Tuning a minibinder against 8-oxo-dGTP diphosphatase

The target is an 8-oxo-dGTP diphosphatase from Bacillota: MIKVIRRITDADIDGGTSEYVEAVSRYGSRGILVDDELNVAMMHVGRKDLYKLPGGGVDPGEDPQAAFLREIKEETGYEAEIIQAIGYIEEHKARNAFMQYSYCYIARALRQSGATQLTASEQRLGLVIQWMTLELAVTAMDHSIENCADYSTLFMLVRDRTILQHAHAISLFESLR

The starting design is a 76-residue minibinder: SLLDQFDAATDPVEKIDILEELQKRVVADDSLFSIEELERVIAAQEEMNVEDDPTPADEAHVVLIKLREMKAEANQ

Computed backbone of the complex, before any changes:
């Protein structure tokens, strides 16, 4: 059974409301891409000097697991396989009447089979994969959050930090051996 | 104006920066924008394909809502 990892609200970001937005504005699929050395893939956003997990929006009619694998290939060039669904996160951006529902997974990197297929926005923002330990990934997210004042970006950063900590707390990496 | 600067810019990084500032200004106070100006922001959003992370989809969503509201009021 898929469980909520966290419901993030304005209260978590800028001390605003704890109210939820009832309608889903966007579905996403994202998570942890791990290699054979149990390093995790972080996406560095060079233009903004911050980090995020791989992933993105779920296309109409698309299965969320397929969406995550597609985003991994587009953003990193890796083929991957889903290991586990680890829950979902809701981002309740009440100030903007917007709620994003993100399916969250762990995937194992198989082979890097081609060039990335970044969107124009991702290319212009300088999105680049960096492999790091889980501990360094959490540190990178803490640093990104500490240096960010943007409301919408902070939701993304808190979301991705939460996903990393959730995976760590349930010891999922140890079972991948 | 920022919209004129967006149209004149040729560097995609510069265009994204200008668009993000426009979006933030619309979110902060849409009364400073005409219907035509909001339509230009939406066209810029489509040009830059801004619905992906890390570009905030929620701010693009707000621009659309504000435009719809202004059009509805103008037709009353």
């Amino acid at each position: 059974m898929i469980k909520v990892i966290r419901r993030i609200t304005d209260a978590d970001i800028d001390g605003g409301t704890s109210e939820y937005v009832e309608a889903v504005s966007r579905y996403g699929s994202r998570g942890i891409l791990v290699d054979d050395e149990l390093n995790v893939a972080m996406m560095h956003v060079g233009r903004k000097d911050l980090y995020k997990l791989p992933g993105g929006g779920v296309d109409p009619g698309e299965d969320p697991q397929a969406a995550f694998l597609r985003e991994i290939k587009e953003e990193t060039g890796y083929e991957a396989e889903i290991i586990q669904a680890i829950g979902y996160i809701e981002e309740h951006k009440a100030r903007n009447a917007f709620m994003q529902y993100s399916y969250c997974y762990i995937a194992r990197a198989l082979r890097q089979s081609g060039a990335t297929q970044l969107t124009a926005s991702e290319q212009r923002l300088g999105l680049v994969i960096q492999w790091m330990t889980l501990e360094l990934a959490v540190t990178a997210m803490d640093h990104s959050i500490e240096n960010c004042a943007d409301y919408s970006t902070l939701f993304m950063l808190v979301r991705d930090r939460t996903i990393l900590q959730h995976a760590h707390a349930i010891s999922l990496f140890e079972s991948l051996r | 104006s920022l919209l004129d600067q967006f149209d004149a810019a040729t560097d995609p990084v510069e265009k994204i920066d200008i668009l993000e500032e426009l979006q933030k200004r619309v979110v902060a106070d849409d009364s400073l924008f005409s219907i035509e100006e909001l339509e230009r922001v939406i066209a810029a959003q489509e040009e830059m394909n801004v619905e992906d992370d890390p570009t905030p989809a929620d701010e693009a969503h707000v621009v659309l809502i504000k435009l719809r509201e202004m059009k509805a009021e103008a037709n009353q």

The site combines strand residues such as R26, K93 and F98, a loop carrying N96, and helical stretches around R124 and S152. The binder faces it with helix 2, helix 4 and the loop leading into helix 4. All structures and outcomes here are computed, and none has been tested experimentally. Each mutant is compared with the best design so far, called the parent sequence, and mutations always refer to the binder.

Problem: What do E51Q, P56K, D58N and E59H do together?

Solution: They are predicted to weaken binding greatly. No reliable pose emerges. In the parent sequence, D58 in helix 4 forms a salt bridge with target K93 and hydrogen bonds with target N96 and S152. Neutral asparagine cannot keep that bridge, though any of the four mutations could contribute.

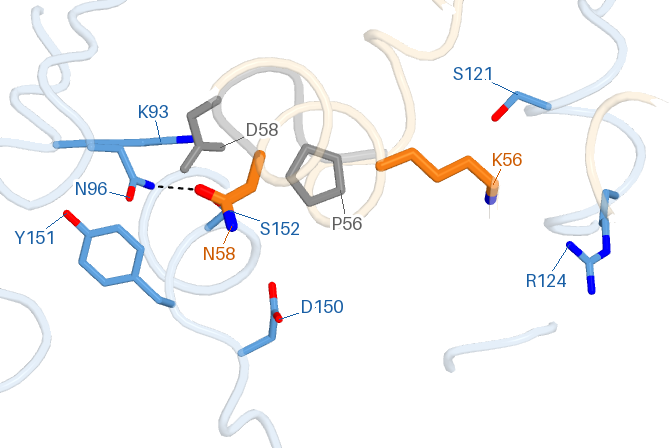
D58N and P56K near target K93, N96 and S152, with old side chains gray, new ones orange and target residues blue. Here and below, any dashes link polar atoms that lie close in one sampled model; the text follows the consensus of the predictions, so the two can differ.

Problem: How does the combination P12A, D17E, P54E and D58E fare?

Solution: It ranks higher and becomes the parent sequence. In helix 4, position 54 trades packing on target V45, K52 and L125 for a salt bridge with target R159 and a hydrogen bond with target Q100, despite the nearby acid of target E91. E58 keeps the partners of D58. In helix 2, A12 only grazes the target, and position 17 swaps a bridge with target R47 for packing on target R124. The pose also shifts, so credit cannot be assigned from this mutant alone.

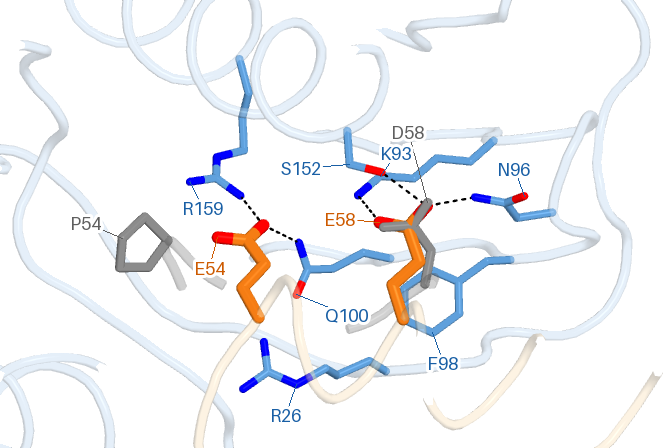
D58E and P54E with target K93, N96, Q100 and R159.

Problem: What happens with V13L, D52S, D53A and E58Q?

Solution: The result is a large predicted loss. Without a trustworthy pose, the cause is uncertain. Alanine cannot supply the side-chain hydrogen bonding available to binder D53, which bonds to target T119, and glutamine removes the charge facing target K93.

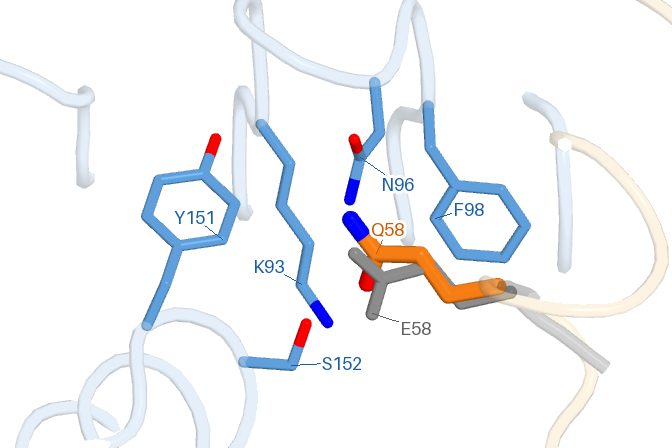
E58Q overlaid on the parent's pose, near target K93, N96 and S152.

Problem: What is the effect of E20H, A44M, A57F and I65L?

Solution: This set is expected to hurt. F57 adds packing on target F98, while H20 in helix 2 rests against target R124 without the former salt bridge. Positions 44 and 65 make little or no contact either way. The extra aromatic packing does not deliver a net gain, but no single mutation can be blamed.

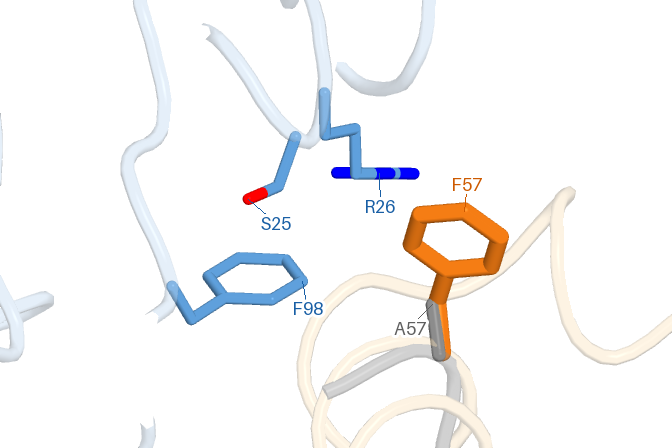
A57F beside target S25, R26 and F98.

Problem: What does H61I do on its own?

Solution: It ranks far lower. H61 in helix 4 packs against target F98 and hydrogen-bonds to the backbone of target A97. Isoleucine has neither a flat ring nor a polar group, which plausibly explains why the model no longer places the binder with confidence.

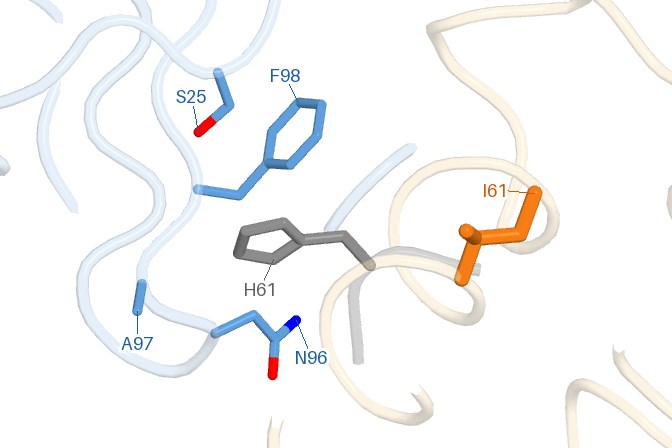
H61I near target N96, A97 and F98.

Problem: How does E58D, a return to the starting residue, compare?

Solution: It is predicted to weaken binding. Aspartate keeps the same partners, target K93, N96, F98 and S152, but the pose shifts and binder D53 loses its hold on target T119. Glutamate's extra methylene may let it reach those partners from a better overall position.

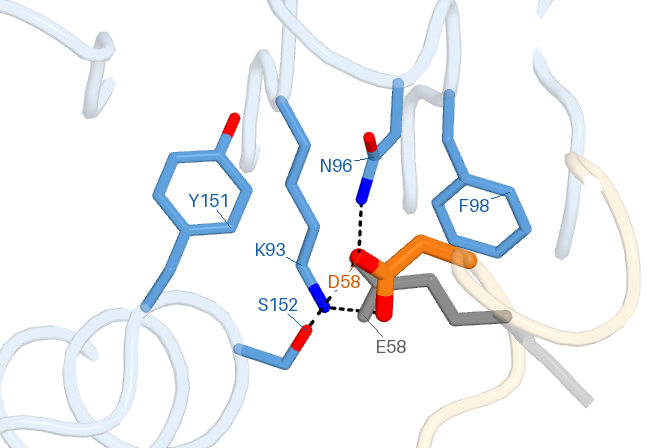
E58D with target K93, N96, F98 and S152.

Problem: What about E58W?

Solution: Tryptophan is expected to hurt badly. The mutant has no dependable pose. A bulky, neutral ring cannot form the salt bridge with target K93, and it may also crowd the space between target N96, F98 and S152.

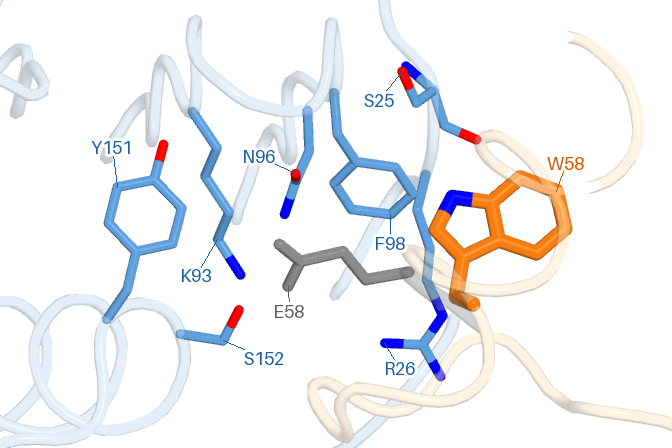
E58W superimposed on the parent's pose, near target K93, F98 and S152.

Problem: What follows from E54Y?

Solution: A large predicted loss follows. Tyrosine packs against target L125 and M156 but gives up the links to target R159 and Q100. Binder D53 leaves target T119 and pairs with target R26 and R30 instead. This arginine-rich patch appears to suit an acid at 54 better than a ring.

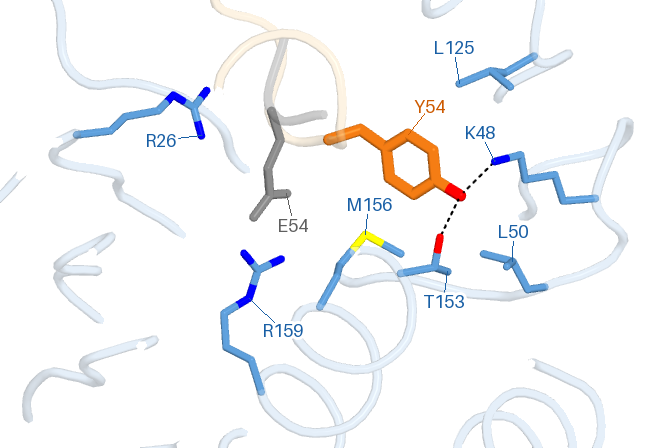
E54Y among target L125, M156 and R159.

Problem: How do E17Q, E54D, E58M and I65L perform together?

Solution: The mutant ranks far below the parent sequence. No convincing pose is found. It shortens the acid that reaches target R159 and removes the one paired with target K93. Either could matter, and their effects cannot be separated here.

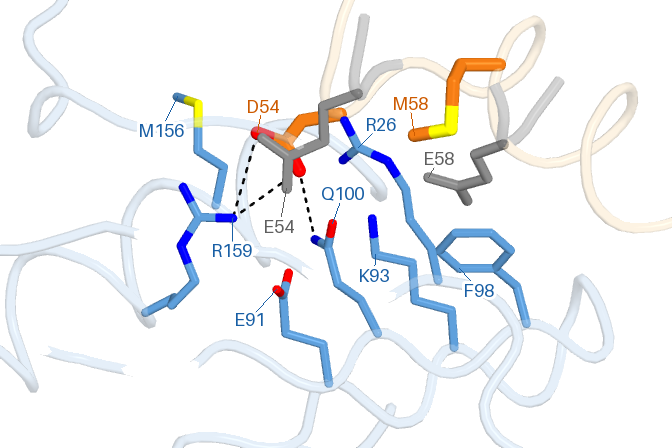
E54D and E58M with target K93, F98, Q100 and R159.

Problem: What does T55I do?

Solution: It is predicted to strengthen binding and is carried forward. Threonine at this helix 4 position has no stable contact, whereas isoleucine packs against target S152 and T153. Binder E54 also gains a salt bridge with target R30 and packing on target M156. The larger hydrophobic side chain probably fills a gap and helps seat its neighbor.

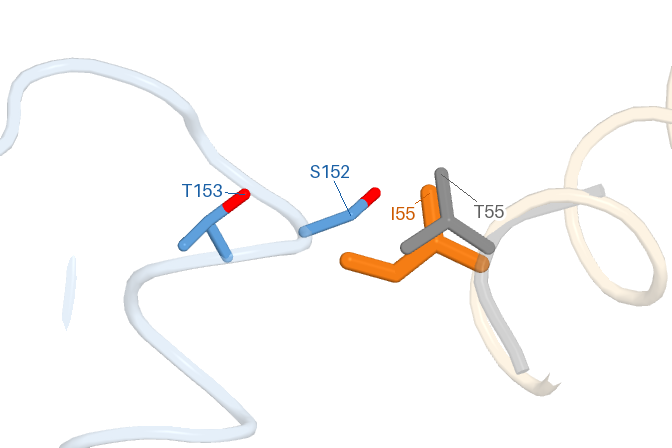
T55I beside target S152 and T153.

Problem: What comes of V13N, E51R, D53E and E54M?

Solution: Together they are expected to hurt severely. The binder's placement becomes uncertain. Methionine cannot maintain the bridges from E54 to target R30 and R159, and E51R brings positive charge near target R26. Both are plausible causes, though neither is isolated.

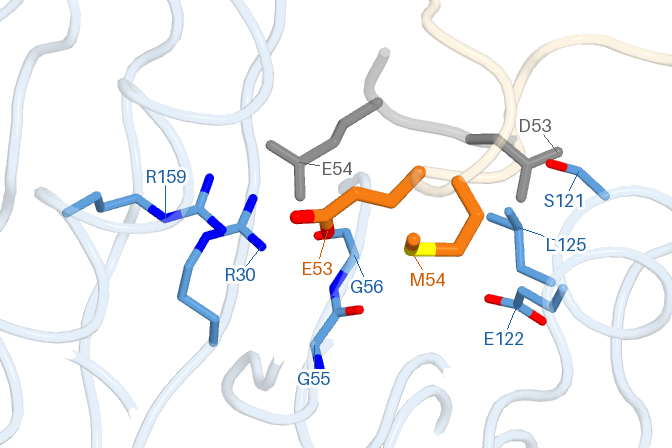
E54M and D53E overlaid on the parent's pose, near target R30, E122 and R159.

Problem: How does a mutant with A12L, E54R, I55L and E58S compare?

Solution: Binding is predicted to weaken sharply. There is no reliable pose to inspect. E54R reverses the charge facing target R30 and R159, while E58S removes the acid facing target K93. With those changes present, we learn little about leucine at 12 or 55.

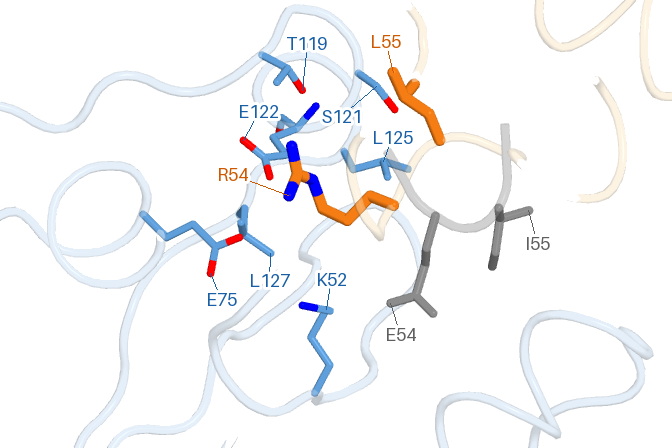
E54R and I55L superimposed on the parent's pose, near target K52, E122 and L125.

Problem: What is the effect of E59L?

Solution: It brings a predicted gain and joins the parent sequence. E59 in helix 4 has no lasting target contact, and leucine only brushes target N96 and S152, so contacts hardly explain the result. Shedding an unpaired charge at the interface edge may help.

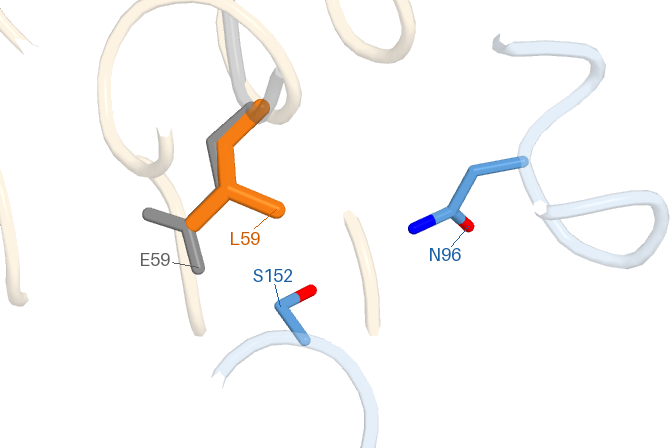
E59L near target N96 and S152.

Problem: What does E58M do alone?

Solution: It ranks much lower. Methionine packs against target N96 and F98 but loses the salt bridge with target K93 and the hydrogen bonds to target N96 and S152. Binder E54 and I55 lose some packing too. Since its length is close to glutamate's, the missing carboxylate is the likely cause.

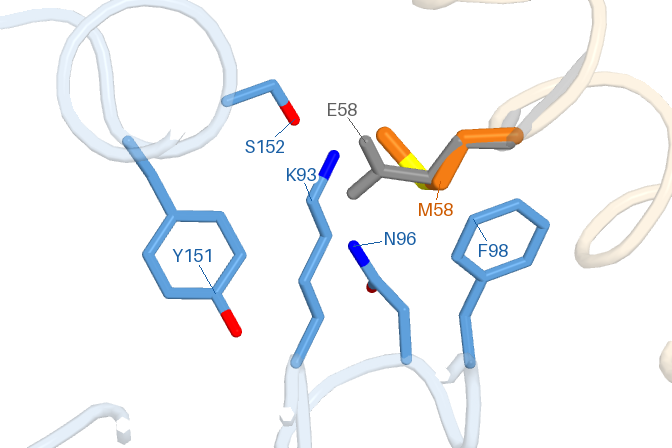
E58M with target K93, N96, F98 and S152.

Problem: How does L59F fare?

Solution: The prediction is essentially unchanged, so L59 stays. Phenylalanine only skims target S152, much as leucine skims target N96 and S152. This position seems to accept either hydrophobic residue without rewarding extra size.

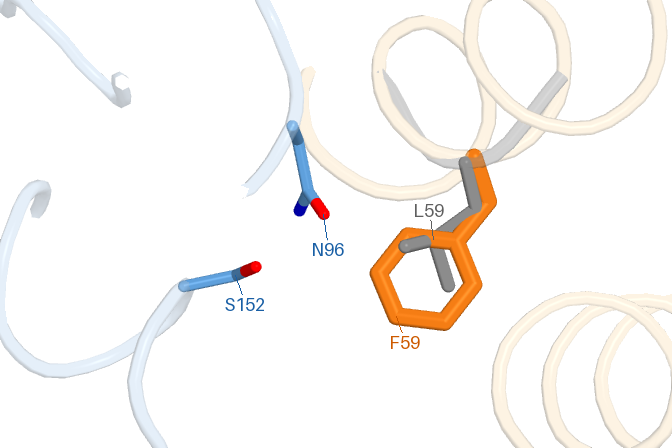
L59F beside target N96 and S152.

Problem: What happens with E20Q?

Solution: It ranks about level with the parent sequence, which keeps E20. Glutamine preserves the hydrogen bond to target S121 and replaces the salt bridge to target R124 with a hydrogen bond. A neutral polar partner appears sufficient here.

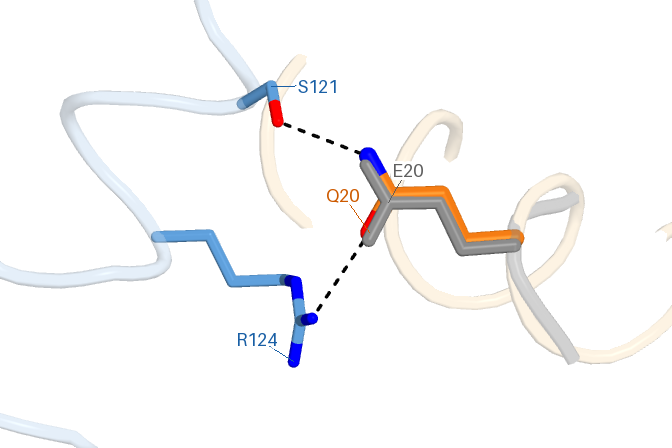
E20Q with target S121 and R124.

The best design carries P12A, D17E, P54E, T55I, D58E and E59L. It ranks far above the start, and its predicted interface is confident.

Its sequence is: SLLDQFDAATDAVEKIEILEELQKRVVADDSLFSIEELERVIAAQEEMNVEDDEIPAELAHVVLIKLREMKAEANQ

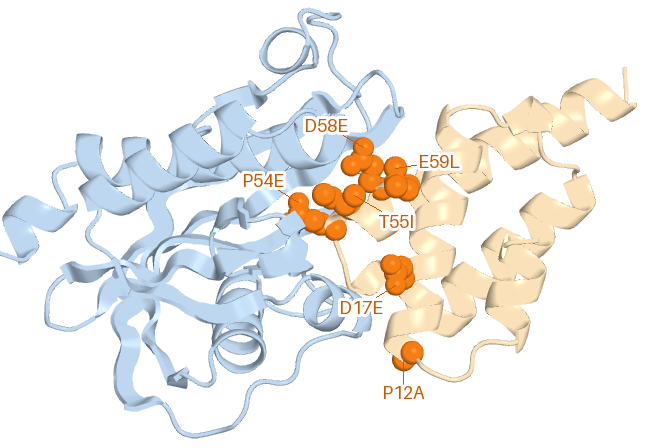
The whole final complex, with the target pale blue, the binder pale orange and side chains that differ from the start as orange spheres.

The predictions favor a binder anchored by helix 4, with two glutamates. E54 meets target R30, R159 and Q100, while E58 meets target K93, N96 and S152. They also favor histidine at 61 against target A97 and F98, isoleucine at 55 against target S152 and T153, and leucine or phenylalanine over glutamate at 59.

In helix 2, binder V13, I16 and E17 pack around target R124, and position 20 accepts either glutamate or glutamine. Binder D53 in the loop bonds to target T119, although its contribution is never tested alone.

The changes to avoid are those that trade the polar contacts at 54, 58 or 61 for hydrophobic bulk, along with shortening E58 to aspartate. Added hydrophobic side chains are predicted to help at 55 and 59, where they displace no established contact.